User: The target is the excisionase-family DNA binding domain from Enterocloster asparagiformis.

Target sequence: MTNTITALPGAMPPDVTGRNKLGNTAACTSRIGLTIDEAAEYTGIGRNTLRRLVGWGKIPVLRIGRKTIIRADVMDYFMQLNQGRDLLECEQVRAAD

Starting minibinder: SRAAREARIRRRKRPRFRRRLRFYLRMNGLPVDEEIIDRAVDRVLDEALAAGRLDDDDNDAGAMFQLRREYAALLAS

Computed backbone of the complex, before any changes:
């Protein structure tokens, strides 16, 4: 039932947005890039856990110099994919590739 | 005691849950309704504490998933 941020602007599913009104951005805000700190705020996953997951190659990132940027839609997909799994156990975690 | 522990967890988590839900809503262009935020946060805290699913740690991903769902349901009603 859940409408993902990556796919649709519009109707408001539990974990996806309808219309994006933040600063006149595009209809789908899930393409916004997040720093590691913002991704932790966005998802509730701890900052050190996120760094570990990125280091294990489980979360695709953009690197801009020393900056690591994770798209919000990737984070939403990662959370959905790994529901019920222990994110501290590398072998349980499915990569969001 | 259990009641004291739960009160401590609620006091610590409630402002964090409110802040993070608001951030999620703004990032996704959803209406930010403070009354609905409070109702969703309190409902999720009640349910998660009753089920023993909240600890003192900083990992709130499960609760955040439930907050998003609860907010959407309350907003639609």
């Amino acid at each position: 039932m859940t409408n993902t941020i990556t796919a649709l602007p519009g109707a408001m599913p539990p974990d996806v947005t309808g219309r994006n009104k933040l600063g006149n951005t595009a209809a789908c805000t899930s393409r916004i890039g997040l720093t590691i700190d913002e991704a932790a705020e966005y998802t509730g996953i701890g900052r050190n856990t996120l760094r570990r997951l990125v280091g294990w190659g489980k979360i695709p990132v953009l690197r801009i110099g020393r900056k690591t940027i994770i798209r919000a839609d990737v984070m939403d997909y990662f959370m959905q994919l790994n529901q019920g799994r222990d994110l501290l156990e590398c072998e349980q975690v499915r990569a969001a590739d | 005691s259990r009641a004291a522990r739960e009160a401590r967890i609620r006091r610590r988590k409630r402002p964090r849950f409110r802040r993070r839900l608001r951030f999620y809503l703004r990032m996704n262009g959803l209406p930010v309704d403070e009354e609905i935020i409070d109702r969703a946060v309190d409902r999720v805290l009640d349910e998660a504490l009753a089920a023993g699913r909240l600890d003192d740690d900083d990992n709130d991903a499960g609760a955040m998933f439930q907050l998003r769902r609860e907010y959407a349901a309350l907003l639609a009603s």

Every structure and binding outcome here is computed rather than measured.

Is the interaction with the target likely to be reinforced by the binder replacement R68W?

Model: No, it is likely undermined. Arg68, in the binder's third helix, forms a salt bridge with target Asp76, hydrogen-bonds to the backbone of target Tyr42 and rests against target Met79. With tryptophan, the binder cannot be placed reliably. Losing the positive charge is a plausible cause.

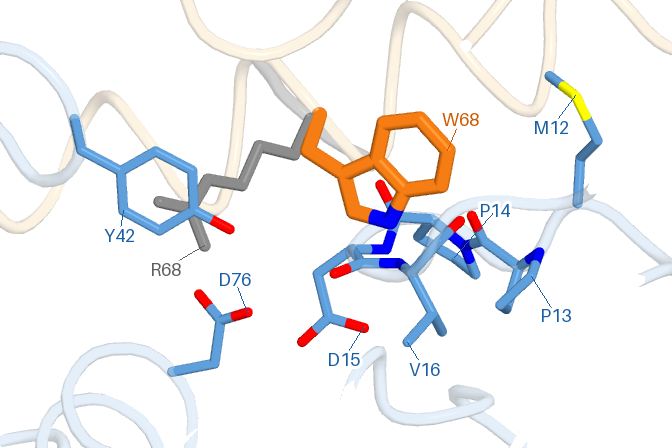
R68W overlaid on the earlier pose, with the old side chain gray, the new one orange and target residues, including Tyr42 and Asp76, blue. In every panel, a dashed line is a polar contact in that particular model; the text counts only contacts that most of the models share.

User: Does R19I bring about stronger binding than the best design so far?

Model: No, predicted binding weakens. Arg19, in the binder's first helix, makes a salt bridge with target Glu41, which uncharged isoleucine cannot form. That may explain the setback, though there is no dependable model of the new contacts.

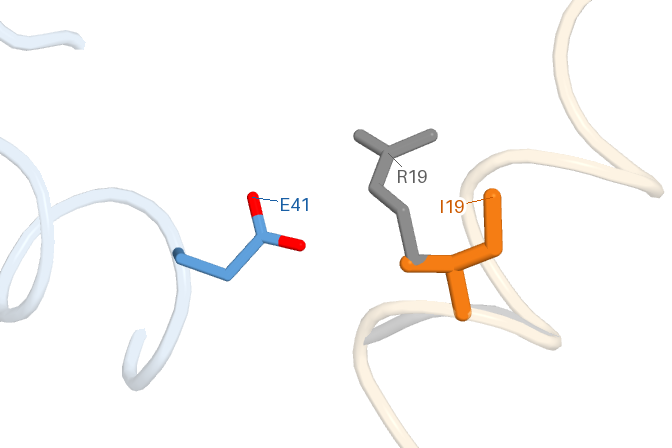
R19I overlaid on the earlier pose, with target Glu41.

User: Is binding diminished in the R19Y candidate?

Model: Yes, it is predicted to be diminished. Tyrosine can donate a hydrogen bond, but it too lacks a charge to pair with target Glu41, and the binder's position is uncertain. Arg19 stays in the binder.

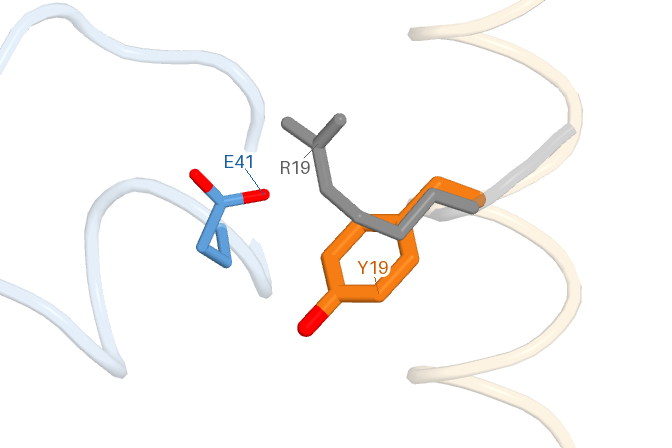
R19Y, shown with target Glu41.

User: Classify L30F as affinity-enhancing, affinity-reducing or neutral.

Model: Affinity-reducing, by prediction. Leu30, in a binder loop, lies against target Met12. Phenylalanine is also hydrophobic, so its larger, flat ring may be the difficulty, but no trustworthy arrangement emerges to confirm this.

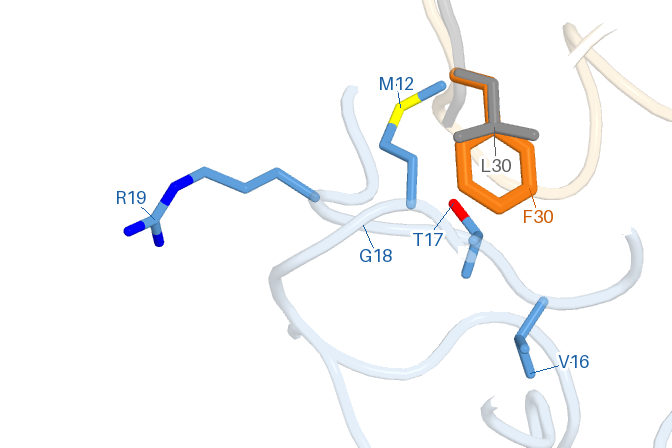
L30F overlaid on the earlier pose, with target residues including Met12 and Val16.

User: Would R68F be a stronger or a weaker candidate for binding the target?

Model: Weaker, the predictions suggest. Phenylalanine offers hydrophobic surface, but it can reproduce neither arginine's salt bridge to target Asp76 nor its hydrogen bond to the target backbone. As with tryptophan, the binding mode is unresolved.

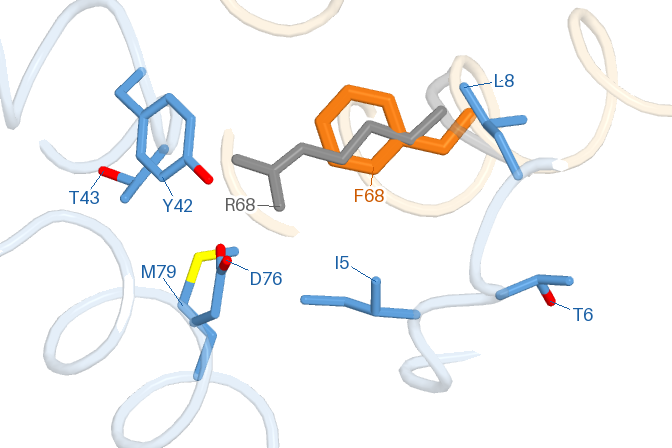
R68F, with target residues including Tyr42, Asp76 and Met79.

User: Is the interaction likely to be reinforced by R68M?

Model: No, it is likely undermined. Methionine is long and flexible like arginine, yet it also yields no reliable complex. This suggests that binder position 68 needs arginine's charged, hydrogen-bonding tip as well as its reach.

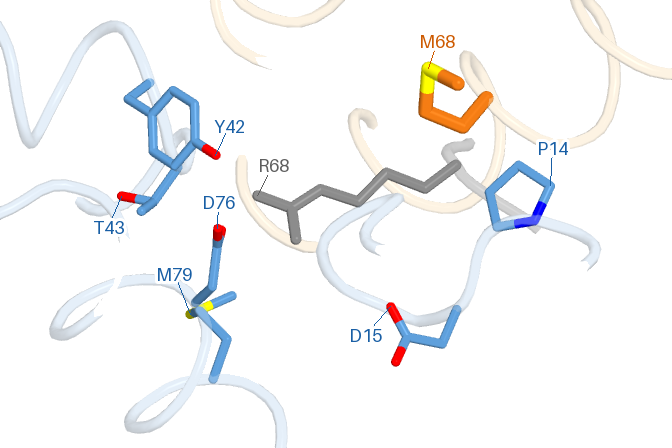
R68M, with target residues including Tyr42, Asp76 and Met79.

User: Does M27T bring about stronger binding than the best design so far?

Model: No, modelled binding weakens. Met27, in the binder's first helix, sits against target Ile32 and Tyr42. Threonine is shorter and more polar, so it probably covers this hydrophobic patch poorly, although its contacts cannot be read with confidence. The starting sequence remains the best design so far.

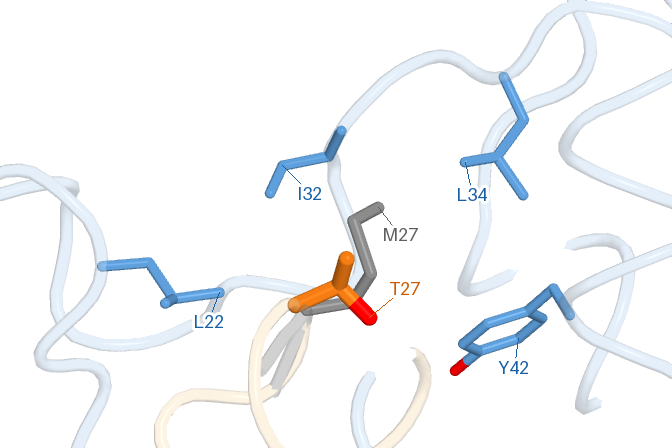
M27T overlaid on the earlier pose, with target Leu22, Ile32, Leu34 and Tyr42.

User: Is binding diminished in the F65L candidate?

Model: No, predicted binding is greatly enhanced. Phe65, in the binder's third helix, contacts target Gln83, whereas leucine reaches both Met79 and Gln83. The binder shifts on the target, and its Arg69 gains a hydrogen bond to target Gln83. The smaller, still hydrophobic side chain may let this helix settle more snugly. F65L is carried forward as the best design so far.

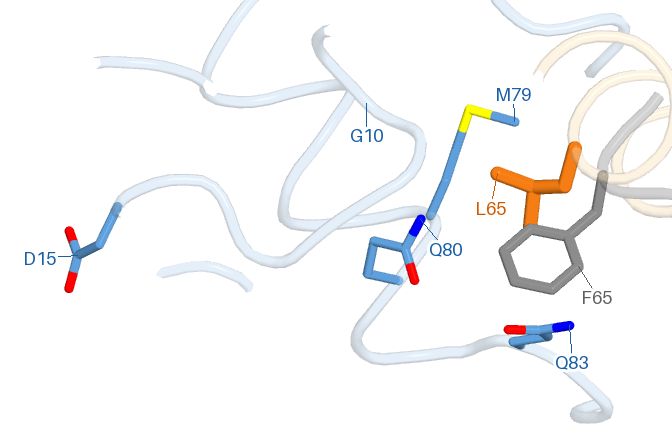
F65L, with target residues including Met79, Gln80 and Gln83.

User: Classify M27I, added to that design, as affinity-enhancing, affinity-reducing or neutral.

Model: Affinity-enhancing, as computed. Isoleucine keeps methionine's packing against target Ile32 and Tyr42. Target Thr29 loses its hydrogen bonds to the binder's residue 27 backbone and Asn28, while binder Phe23 gains contact with target Glu38.

Isoleucine and threonine both branch near the backbone, so their opposite outcomes point to a need for enough nonpolar surface, though they are tried in different backgrounds. The best design so far now carries M27I+F65L.

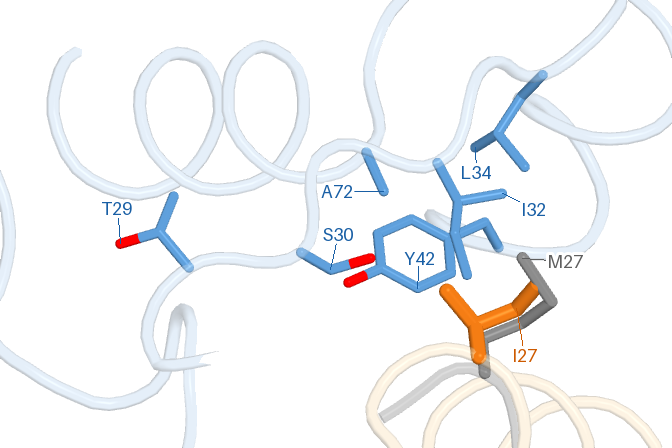
M27I, with target residues including Thr29, Ile32 and Tyr42.

User: Would L65W be a stronger or a weaker candidate?

Model: Weaker, according to the predictions. Tryptophan keeps the contact with target Gln83 and reaches target Gly10 and Gln80, but gives up Met79. Neither aromatic residue tried here engages that methionine, so leucine's fit seems to matter more than bulk. The binder keeps Leu65.

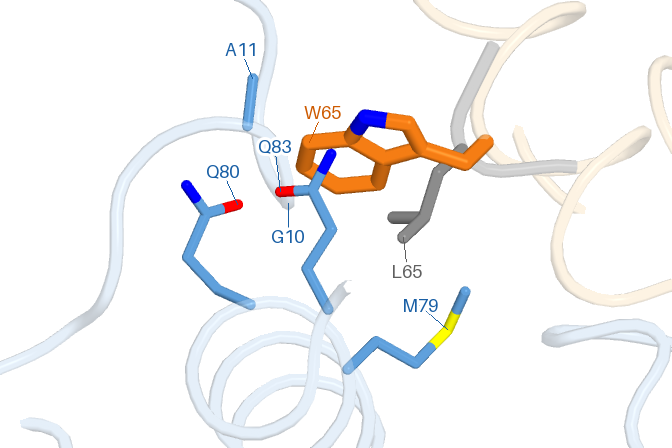
L65W, with target residues including Gly10, Met79, Gln80 and Gln83.

User: Is the interaction likely to be reinforced by D60T?

Model: No, it is likely undermined severely. Asp60, in the loop before the binder's third helix, makes a backbone-to-backbone hydrogen bond with target Gly44. Threonine only grazes target Thr43 and Gly44, the binder moves, and its Ala61 also loses a backbone hydrogen bond to Gly44. Since these bonds use no side chain, the effect is probably indirect: aspartate may support a loop shape that branched threonine disturbs.

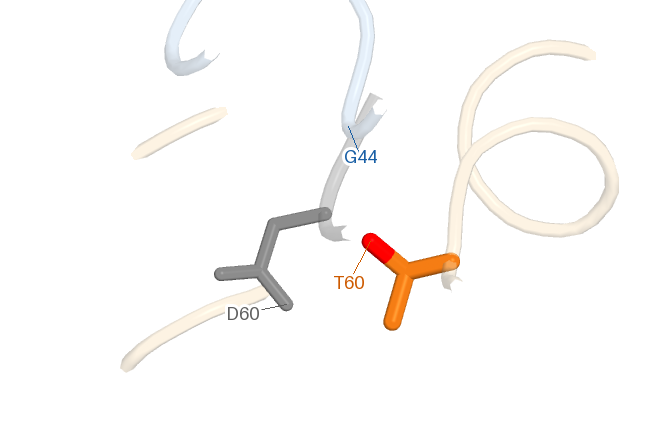
D60T, shown with target Gly44.

User: Does N28Y bring about stronger binding than the best design so far?

Model: No, predicted binding weakens sharply. Asn28, in the binder's first helix, touches target Pro9 and hydrogen-bonds to target Tyr42. Tyrosine lies against the target's Leu8, Thr29 and Tyr42 and hydrogen-bonds to its Tyr42 and Asp76. These contacts look favorable and do not explain the drop. The binder also shifts, so accommodating the ring may compromise the overall fit.

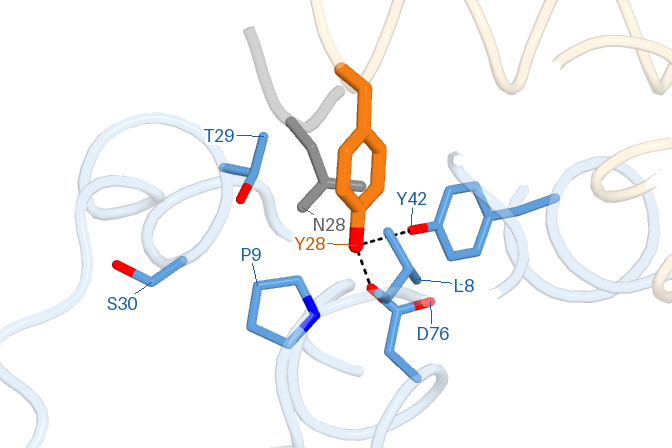
N28Y, with target residues including Leu8, Pro9, Thr29, Tyr42 and Asp76.

User: Is binding diminished in the Y24W candidate?

Model: No, it is predicted to be about the same. Tyr24, in the binder's first helix, contacts target Leu8, Pro9 and Tyr42 and hydrogen-bonds to the Pro9 backbone. Tryptophan retains only the Tyr42 contact, and binder Arg68 stops packing against that residue. The contacts leave it unclear why these losses cost so little. With no gain, the binder keeps Tyr24.

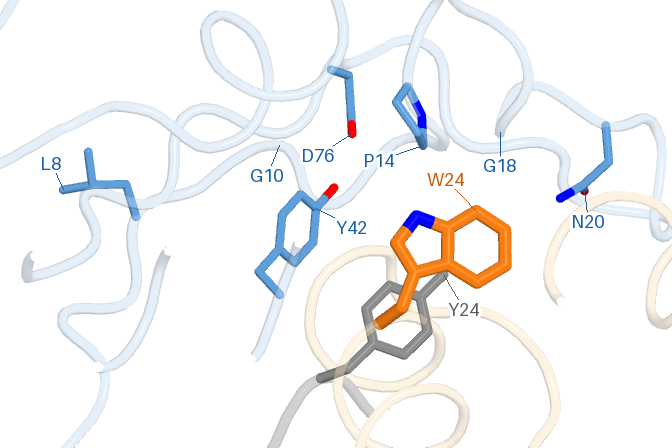
Y24W, with target residues including Leu8 and Tyr42.

User: Classify R68Y as affinity-enhancing, affinity-reducing or neutral.

Model: Strongly affinity-reducing, by prediction. In the best design so far, Arg68 leans on target Tyr42, hydrogen-bonds to its backbone and pairs with target Asp76. Tyrosine leaves the binder without a credible placement, so a hydroxyl is apparently no substitute for arginine's charged group.

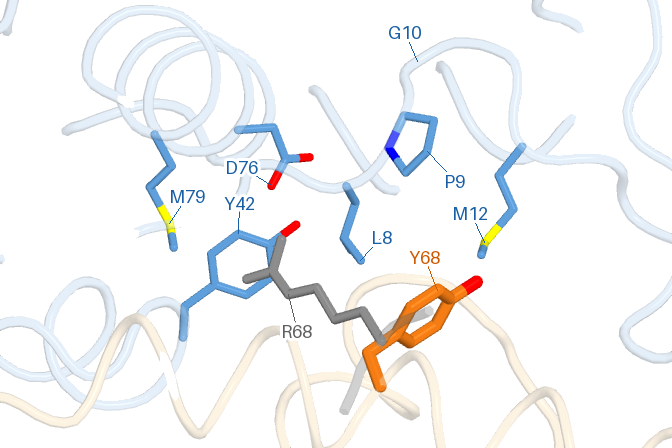
R68Y, with target residues including Tyr42, Asp76 and Met79.

User: Would P31S be a stronger or a weaker candidate?

Model: Neither; its modelled binding seems equivalent. Neither proline nor serine makes a consistent target contact from this binder loop position, which may explain the tolerance. The binder does shift, and its Arg68 loses packing against target Tyr42, but with little net effect. The replacement is not kept.

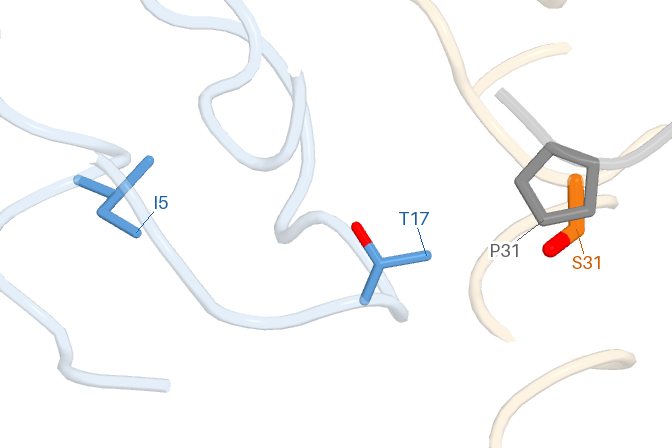
P31S, shown with target Ile5 and Thr17.

User: Is the interaction likely to be reinforced by R20N?

Model: Yes, it is likely reinforced. Arg20, in the binder's first helix, lies against target Glu41 and forms a salt bridge with it, while asparagine only brushes target Glu41 and Gly44. Binder Arg19 loses its own salt bridge to Glu41, and binder Ala61 loses its backbone hydrogen bond to Gly44.

In exchange, binder Arg16 hydrogen-bonds to the backbone of target Gly44, binder Asp58 makes a backbone-to-backbone hydrogen bond with target Gly46, and binder Asn59 packs against target Thr49. The shorter side chain may make room for these contacts, which appear to outweigh the losses. R20N is kept.

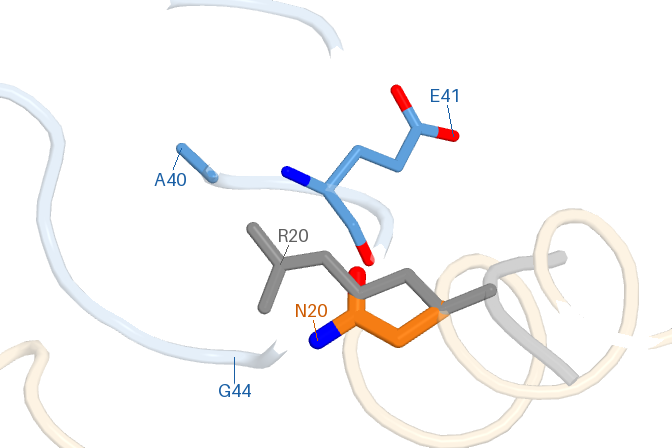
R20N, shown with target Ala40, Glu41 and Gly44.

User: Which design is best overall, and what does this target want from a binder?

Model: The best carries R20N+M27I+F65L. It is predicted to bind far better than the starting design, with a confidently modelled interface.

Final sequence: SRAAREARIRRRKRPRFRRNLRFYLRINGLPVDEEIIDRAVDRVLDEALAAGRLDDDDNDAGAMLQLRREYAALLAS

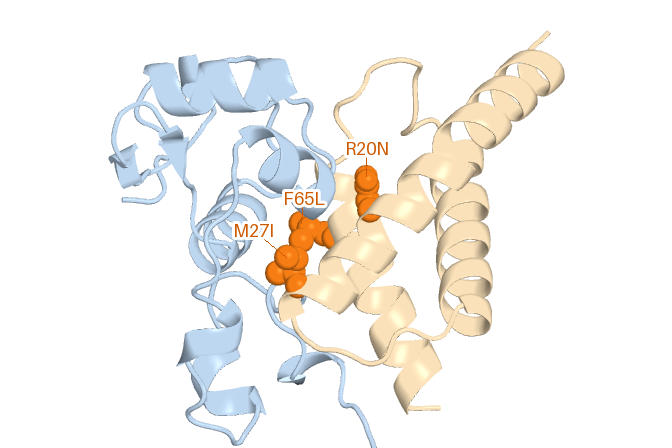
The whole final complex, with the target pale blue, the binder pale orange and the side chains changed by R20N+M27I+F65L as orange spheres.

The predictions favor hydrophobic coverage around target Tyr42, supplied by Phe23, Tyr24 and Ile27 of the binder's first helix. Ile27 also reaches target Ile32, and the binder's compact Asn28 hydrogen-bonds to Tyr42. On the binder's third helix, they favor a medium-sized aliphatic residue, Leu65, against target Met79 and Gln83, with binder Arg69 hydrogen-bonding to Gln83. Binder position 68 calls for arginine, which links target Asp76 with the Tyr42 backbone and outperforms every uncharged replacement tried.

The binder's Asp58, Asn59 and Asp60 hold the target backbone at Gly44 and Gly46, an arrangement that a short polar residue at binder position 20 seems to help. Salt bridges to target Glu41 are absent from the best design, although replacing binder Arg19 with isoleucine or tyrosine harms the starting one.

Elsewhere in the binder, the predictions argue against threonine at 27 or 60, tyrosine at 28, phenylalanine at 30 and bulky aromatic residues at 65. Fit and backbone pairing appear to count for more here than side-chain size.